# Design review: a nanobody against a Mycoplasmoides phosphopantetheine-binding protein

Target, possibly one domain of the full protein: MVLEQLKNIIKEKQLKVNINDDILNVDFKELGLDSLDTFSVIVSLEEYFNVQLTDEVMMSLRTINDLVSAFENLINKEKK

Starting nanobody: QVQLQESGGGLVQPGGSLTLSCAASGYTNDNYIIGWFRQAPGKENEGVAAIYIKRGLTTYADSVKGRFTISRDNAKDTVYLRMNSLKPEDTAIYYCASLLVSKHSSSGWDYWGQGTQVTVSS

The two are predicted to dock like this:
């Protein structure tokens, strides 16, 4: 769910990254995403799922898996 | 309608400082991002810094980190880019742009100003 929405956002923002299993733990900078790109993606995910990461967590995300795990944990917490 | 207008560009010597302003109007809420971009002759547009207006969170390109500071005023209608330790490589037209945050992603930055020239030269 989070990964699928991330793929949609990347496509809609026309970011040049092809998400597959090989890159899930590669740092965003190594994928060619600059800090403004990643910033906008994270904020878009927060809006889509109606959740808010802490500032500390937002600043710590470095890979696709970091991002997916952070959002999945937060979404599951909200379901309770 | 959302409108953005840059000001504050000019000629400055290497090592100097300059502050750009982006006057933003027409927003119905604070759920948007303001970014600064620059384009030097013969080069692609480069993202420089951004601020998420709702939360005050900021991010910077590595090339300007530690030298540039993005901020907003208390009324949230003006965004500033304070540029210190300027280098000839910082010479460019600087644009402010905004991104309206929504559940449906936009294809890019939604609104752009006309640009202001910054020239760093002796």
């Amino acid at each position: 769910m989070v990964l699928e929405q991330l793929k949609n956002i990347i496509k809609e923002k026309q970011l040049k990254v092809n998400i597959n299993d090989d890159i899930l733990n590669v740092d965003f900078k190594e994928l060619g995403l600059d800090s403004l790109d990643t910033f906008s993606v994270i904020v878009s995910l927060e809006e889509y799922f109606n959740v808010q990461l802490t500032d500390e967590v937002m600043m710590s995300l470095r890979t696709i898996n970091d991002l997916v795990s952070a959002f999945e944990n937060l979404i599951n917490k909200e379901k309770k | 309608q959302v409108q953005l207008q840059e000001s504050g560009g000019g000629l400055v010597q290497p090592g100097g400082s300059l502050t750009l302003s982006c006057a933003a109007s027409g927003y119905t809420n604070d759920n948007y991002i303001i970014g600064w971009f620059r384009q030097a002759p013969g080069k692609e547009n480069e993202g420089v810094a951004a601020i998420y207006i709702k939360r005050g969170l900021t991010t910077y390109a590595d090339s300007v980190k530690g030298r540039f500071t993005i901020s907003r005023d208390n009324a949230k209608d003006t965004v500033y880019l304070r540029m210190n330790s300027l280098k000839p490589e910082d010479t460019a037209i600087y644009y402010c742009a905004s991104l309206l945050v929504s559940k449906h992603s936009s294809s890019g930055w939604d609104y752009w100003g006309q640009g202001t020239q910054v020239t760093v030269s002796s």

The site is a largely helical surface with a hydrophobic patch, L36, F39 and V43, flanked by acidic residues. At the start, the nanobody covers this patch with I33, F37, A50, Y52, L57, T59 and V101. Its R55 forms salt bridges with target E46 and D55, while its N31 and S105 hydrogen-bond to target E47 and E12, respectively.

All structures and binding effects here are computed, not measured. Numbering is sequential along each chain, without an antibody scheme. Every change is to the nanobody and is judged against the working design, the best so far.

## Design 1: R55H, T59V, H104K, S105M

Together these changes give a predicted loss. In CDR2, H55 still touches target Q52 but lacks arginine's salt bridges and its hydrogen bond to the target's L53 backbone. V59 cannot hydrogen-bond to target S35, and in CDR3, M105 gives up the bonds to target E12. Position 104 makes no lasting contact either way. The missing polar bonds probably share the blame.

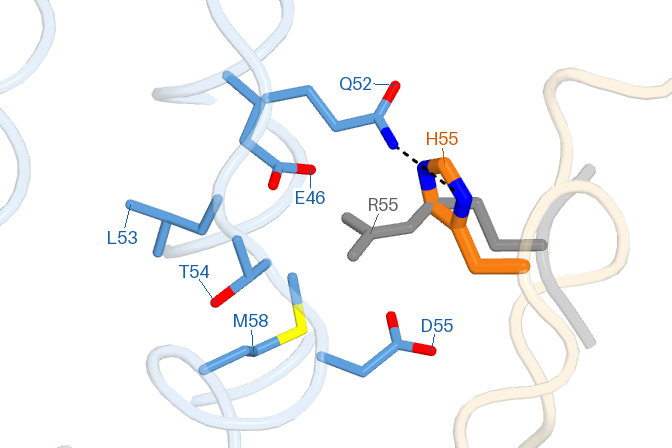
R55H near target E46, Q52, L53 and D55, with the old side chain gray, the new one orange and target residues blue. The close-ups each come from a single predicted structure, whose polar contacts are dashed; only those that persist from model to model count as bonds in the text.

## Design 2: I51V

Shortening this CDR2 side chain leaves predicted binding about level. Isoleucine and valine both only graze target F39, so the missing carbon likely matters little to the interface.

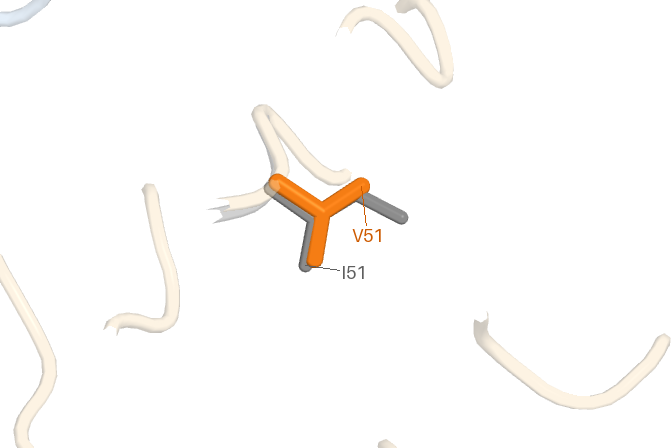
I51V, with no target residue near enough to draw.

## Design 3: Y52D, S102Y

A predicted loss follows from this pair. Y52 lies against target F39 and V43, whereas D52 reaches only F39 and puts a charge beside a hydrophobic patch, a plausible cost. In CDR3, Y102 brushes target E47 just as serine does, while the nanobody's S105 loses its hold on target E12.

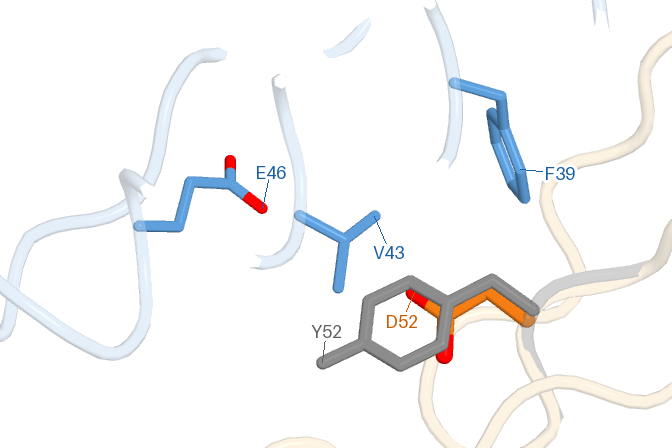
Y52D beside target F39, V43 and E46.

## Design 4: S102N, K103D

These CDR3 changes bring no clear predicted gain or loss. N102 settles against target E47 while D103 leaves it, as like charges might. Nanobody I33 and W109 pick up target S40 and L36, but contacts with target D55 and the S105 hydrogen bond to target E12 disappear. The shifts may offset each other.

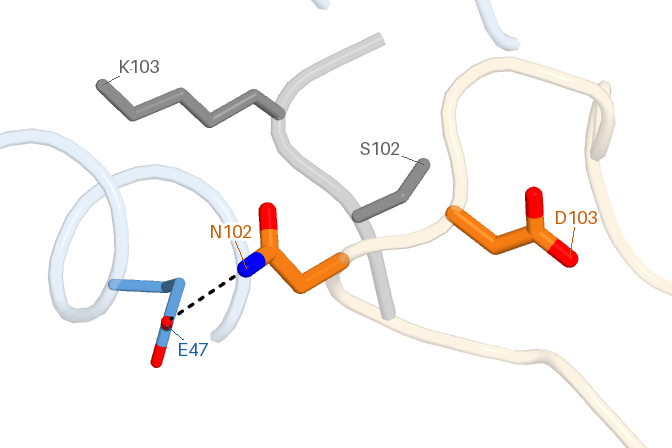
K103D and S102N near target E47, with the old binder overlaid on the new pose.

## Design 5: L57I, K103Q, S105K, S106G

Predicted binding is essentially unchanged. I57 keeps leucine's contacts with target F39, D55 and M58. Q103 leaves target E47, K105 drops the hydrogen bonds to target E12, and G106 stays marginal, suggesting that these CDR3 contacts contribute little as arranged. The starting sequence remains the working design.

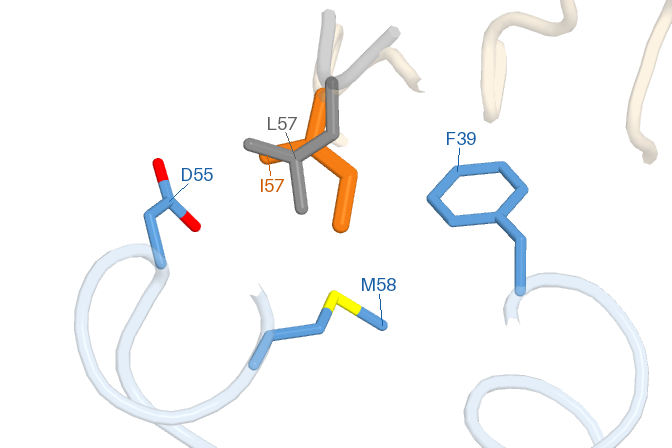
L57I against target F39, D55 and M58.

## Design 6: K103R

This single change yields a predicted gain. Arginine keeps lysine's charge and its contact with target E47, and adds a hydrogen bond to the target's Y48 backbone. Nearby, nanobody S105 releases target E12, while S106 bonds to E12 through its backbone and meets target I9. Nanobody I33 also reaches target S40. Arginine's longer reach may anchor CDR3 more favorably. K103R enters the working design.

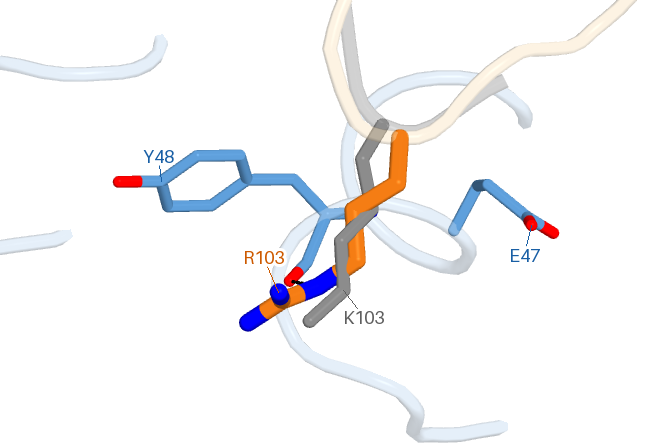
K103R beside target E47 and Y48.

## Design 7: R103V, S105K

The pair is predicted to be roughly neutral. V103 retains the contact with target E47 but not the bond to Y48, and K105, like serine, only skims target E12. The contacts do not explain why losing that bond costs nothing evident. The working design keeps R103.

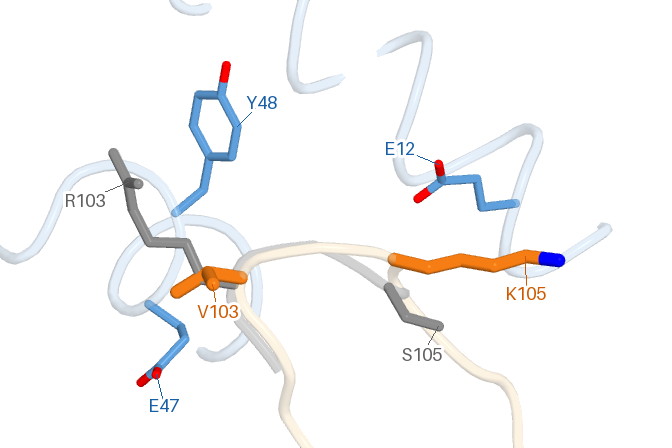
R103V and S105K near target E12, E47 and Y48.

## Design 8: L57S

Serine here makes little predicted difference. It still touches target F39 but no longer D55 or M58, and the nanobody's R55 loses its bonds to target D55 and the L53 backbone. This outer edge of the CDR2 interface appears dispensable, though the change is not kept.

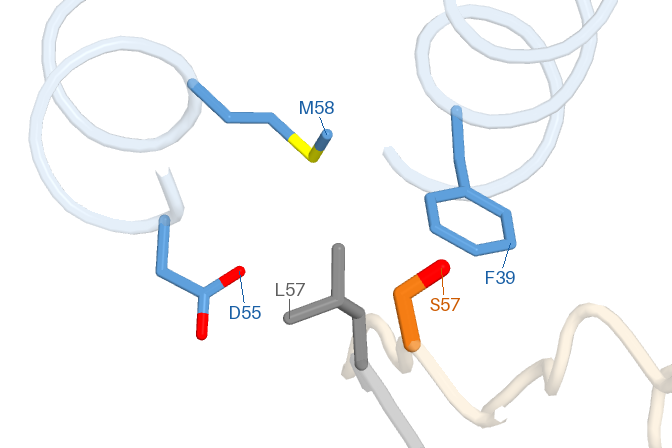
L57S near target F39, D55 and M58.

## Design 9: L99Y, S102H, S106R, S107N

This CDR3 set produces a predicted loss. Y99 improves on leucine's glancing contacts, hydrogen-bonding to target K13 and S44, while H102 stays peripheral. However, R106 forfeits serine's bonds to target E12 and S44 and its contact with I9. N107 loses a backbone bond to target K13, and nanobody R103 releases target Y48. Small serines may let the loop lie closer to the target than bulkier residues do.

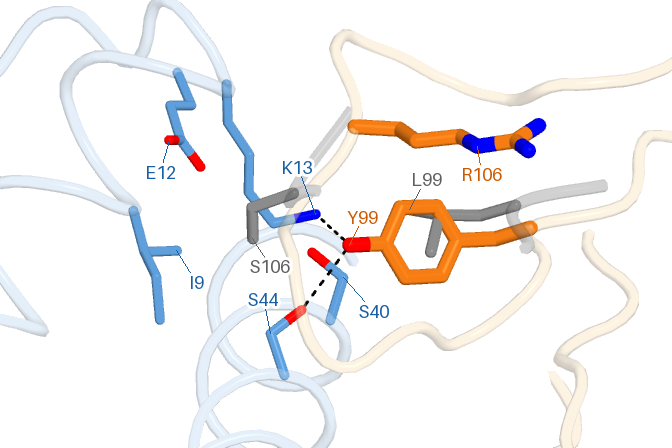
S106R and L99Y among target I9, E12, K13, S40 and S44.

## Design 10: Y52W, R55N, T59V, S102Y

The result is a large predicted loss. W52 keeps target F39 and V43 and adds E46, and V59 adds a contact with target S35. But neutral N55 loses arginine's salt bridges and backbone bond, and Y102 drifts off the target. Nanobody I33, R103 and S106 also shed contacts. Removing the charge at 55 is a likely contributor, though it is not isolated.

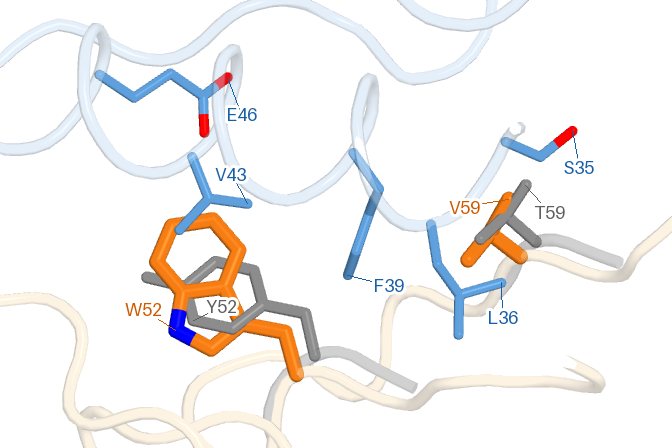
T59V and Y52W beside target S35, L36, F39, V43 and E46.

## Design 11: A50Q

On its own, this CDR2 change causes a large predicted loss. Alanine sits against target L36 and F39, and with glutamine the complex can no longer be modelled reliably. There is probably no room for a longer, polar side chain in this hydrophobic center.

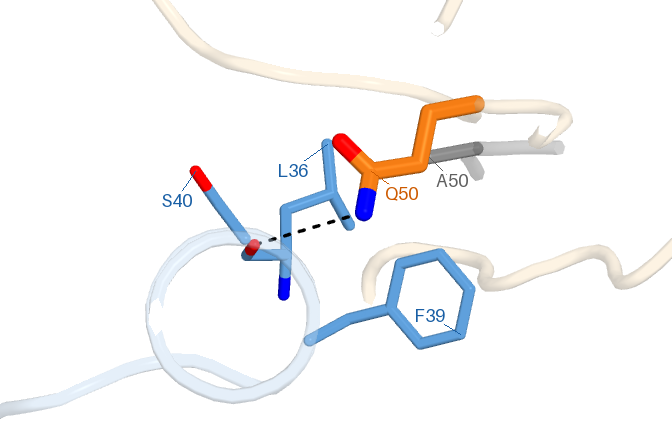
A50Q next to target L36, F39 and S40.

## Design 12: L99I, R103L

These changes amount to a predicted loss. I99 is as distant from target K13 and S40 as leucine is. L103 gives up target E47 and Y48, and nanobody S106 detaches from target I9 and E12. Since V103 is tolerated in design 7, the wider loosening of CDR3 may matter more than the missing arginine itself.

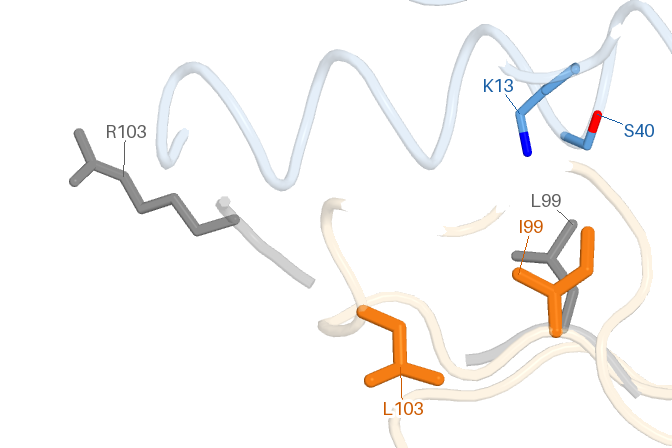
R103L and L99I, with target K13 and S40 drawn and the old binder overlaid on the new pose.

## Design 13: L57I, T58P

Neither a predicted gain nor a loss emerges. I57 holds target F39 and D55 but misses M58, and P58, like threonine, is barely within reach of target F39. This stretch of CDR2 again seems permissive, and the working design stays as it is.

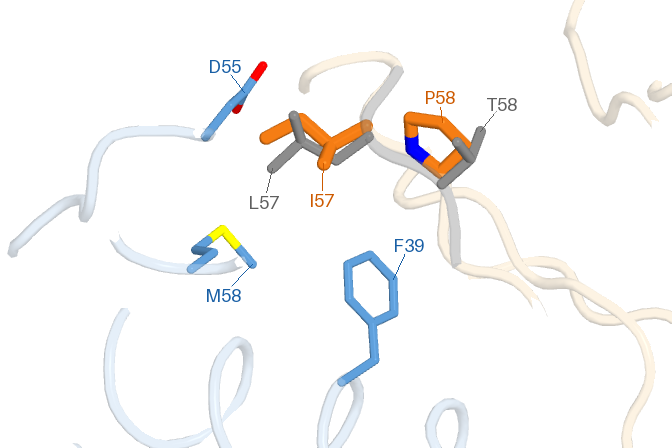
L57I and T58P near target F39, D55 and M58.

## Design 14: T59V

Tested alone, this change registers a predicted loss. Valine keeps target L36 and F39 and adds S35, yet nanobody I33 leaves target S40 and S106 leaves target I9 and E12, even as S105 regains a bond to E12. T59 has no hydrogen bond to S35 in the working design, so a broken bond there is not the explanation. Replacing its hydroxyl with a methyl may shift how the nanobody sits, which could also contribute in designs 1 and 10.

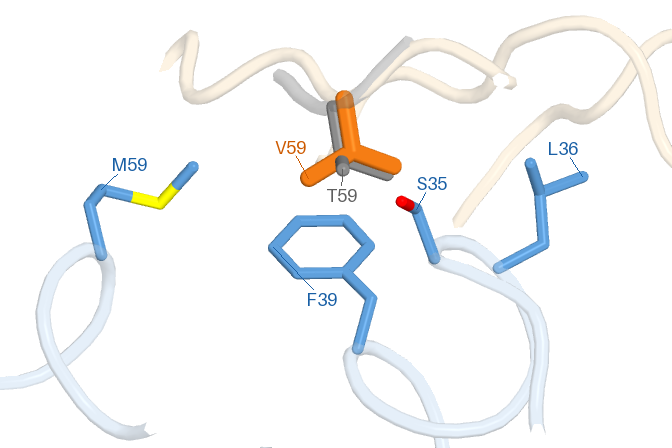
T59V beside target S35, L36, F39 and M59.

## Design 15: L99E, S105R

Here the outcome is a predicted gain. Where leucine hardly reaches the target, E99 forms a salt bridge with K13 and a hydrogen bond to S40. R105 remains at the fringe of target E12. Nanobody R103 adds packing against target Y48, while I33, S106 and S107 give up some contact. The new charge pair is the likeliest cause, though neither change is tested alone. Both join the working design.

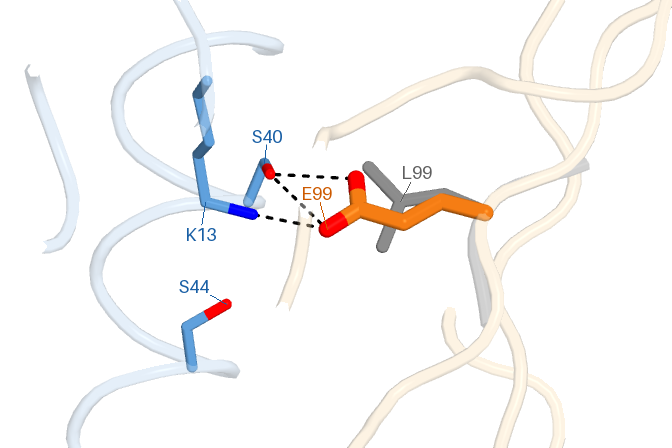
L99E beside target K13, S40 and S44.

## Design 16: D30N, L57S, H104E, W109F

This combination delivers a predicted gain. Position 30, in CDR1, stays clear of the target, and 104 only brushes target E12. S57 keeps just target F39, F109 loses tryptophan's contact with target L36, and nanobody R55 drops its salt bridge to target D55. These contacts do not account for the improvement, and L57S alone is neutral in design 8. All four changes are kept.

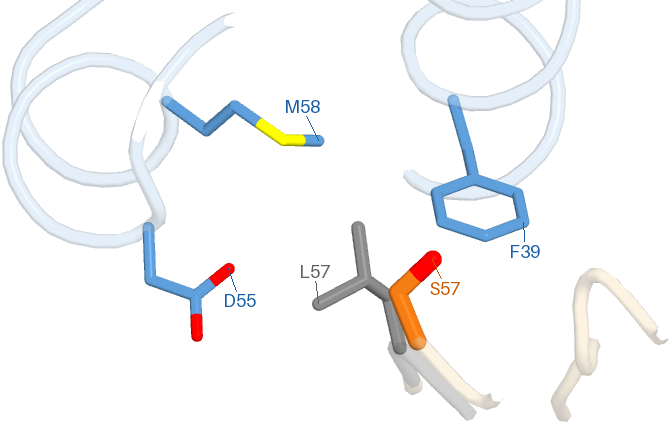
L57S alongside target F39, D55 and M58.

## The best design and what the target favors

Design 16 is the best overall, with a large predicted gain over the start and a confidently modelled interface. It carries D30N, L57S, L99E, K103R, H104E, S105R and W109F.

Final sequence: QVQLQESGGGLVQPGGSLTLSCAASGYTNNNYIIGWFRQAPGKENEGVAAIYIKRGSTTYADSVKGRFTISRDNAKDTVYLRMNSLKPEDTAIYYCASELVSRERSSGFDYWGQGTQVTVSS

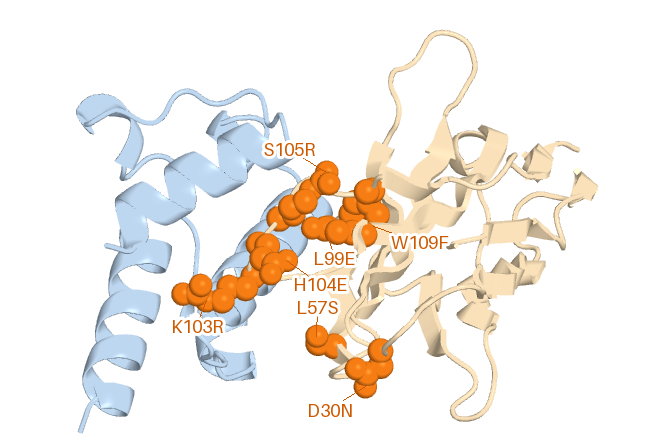
The final complex, with the target pale blue, the nanobody pale orange and side chains that differ from the start as orange spheres.

The predictions favor a close, largely hydrophobic fit over target L36, F39 and V43, supplied by nanobody I33, F37, A50, Y52, T59 and V101. Position 50 appears to need a small side chain, and 59 prefers threonine to valine. Tyrosine is the safest choice at 52, although its replacements are tested only alongside other changes.

Around that center, the predictions favor matched charges and hydrogen bonds: nanobody R55 with target E46, E99 with target K13 and S40, R103 with the target's Y48 backbone, and a small S106 against target I9, E12 and K13. Nanobody N31, Y60 and D62 add bonds to target E47, S35 and K29, respectively, but are never varied. Positions 51, 57 and 58 tolerate the substitutions tried.

The changes to avoid are glutamine at 50, valine at 59 and, less certainly, aspartate at 52, loss of arginine at 55, and combinations that pull position 106 away from the target.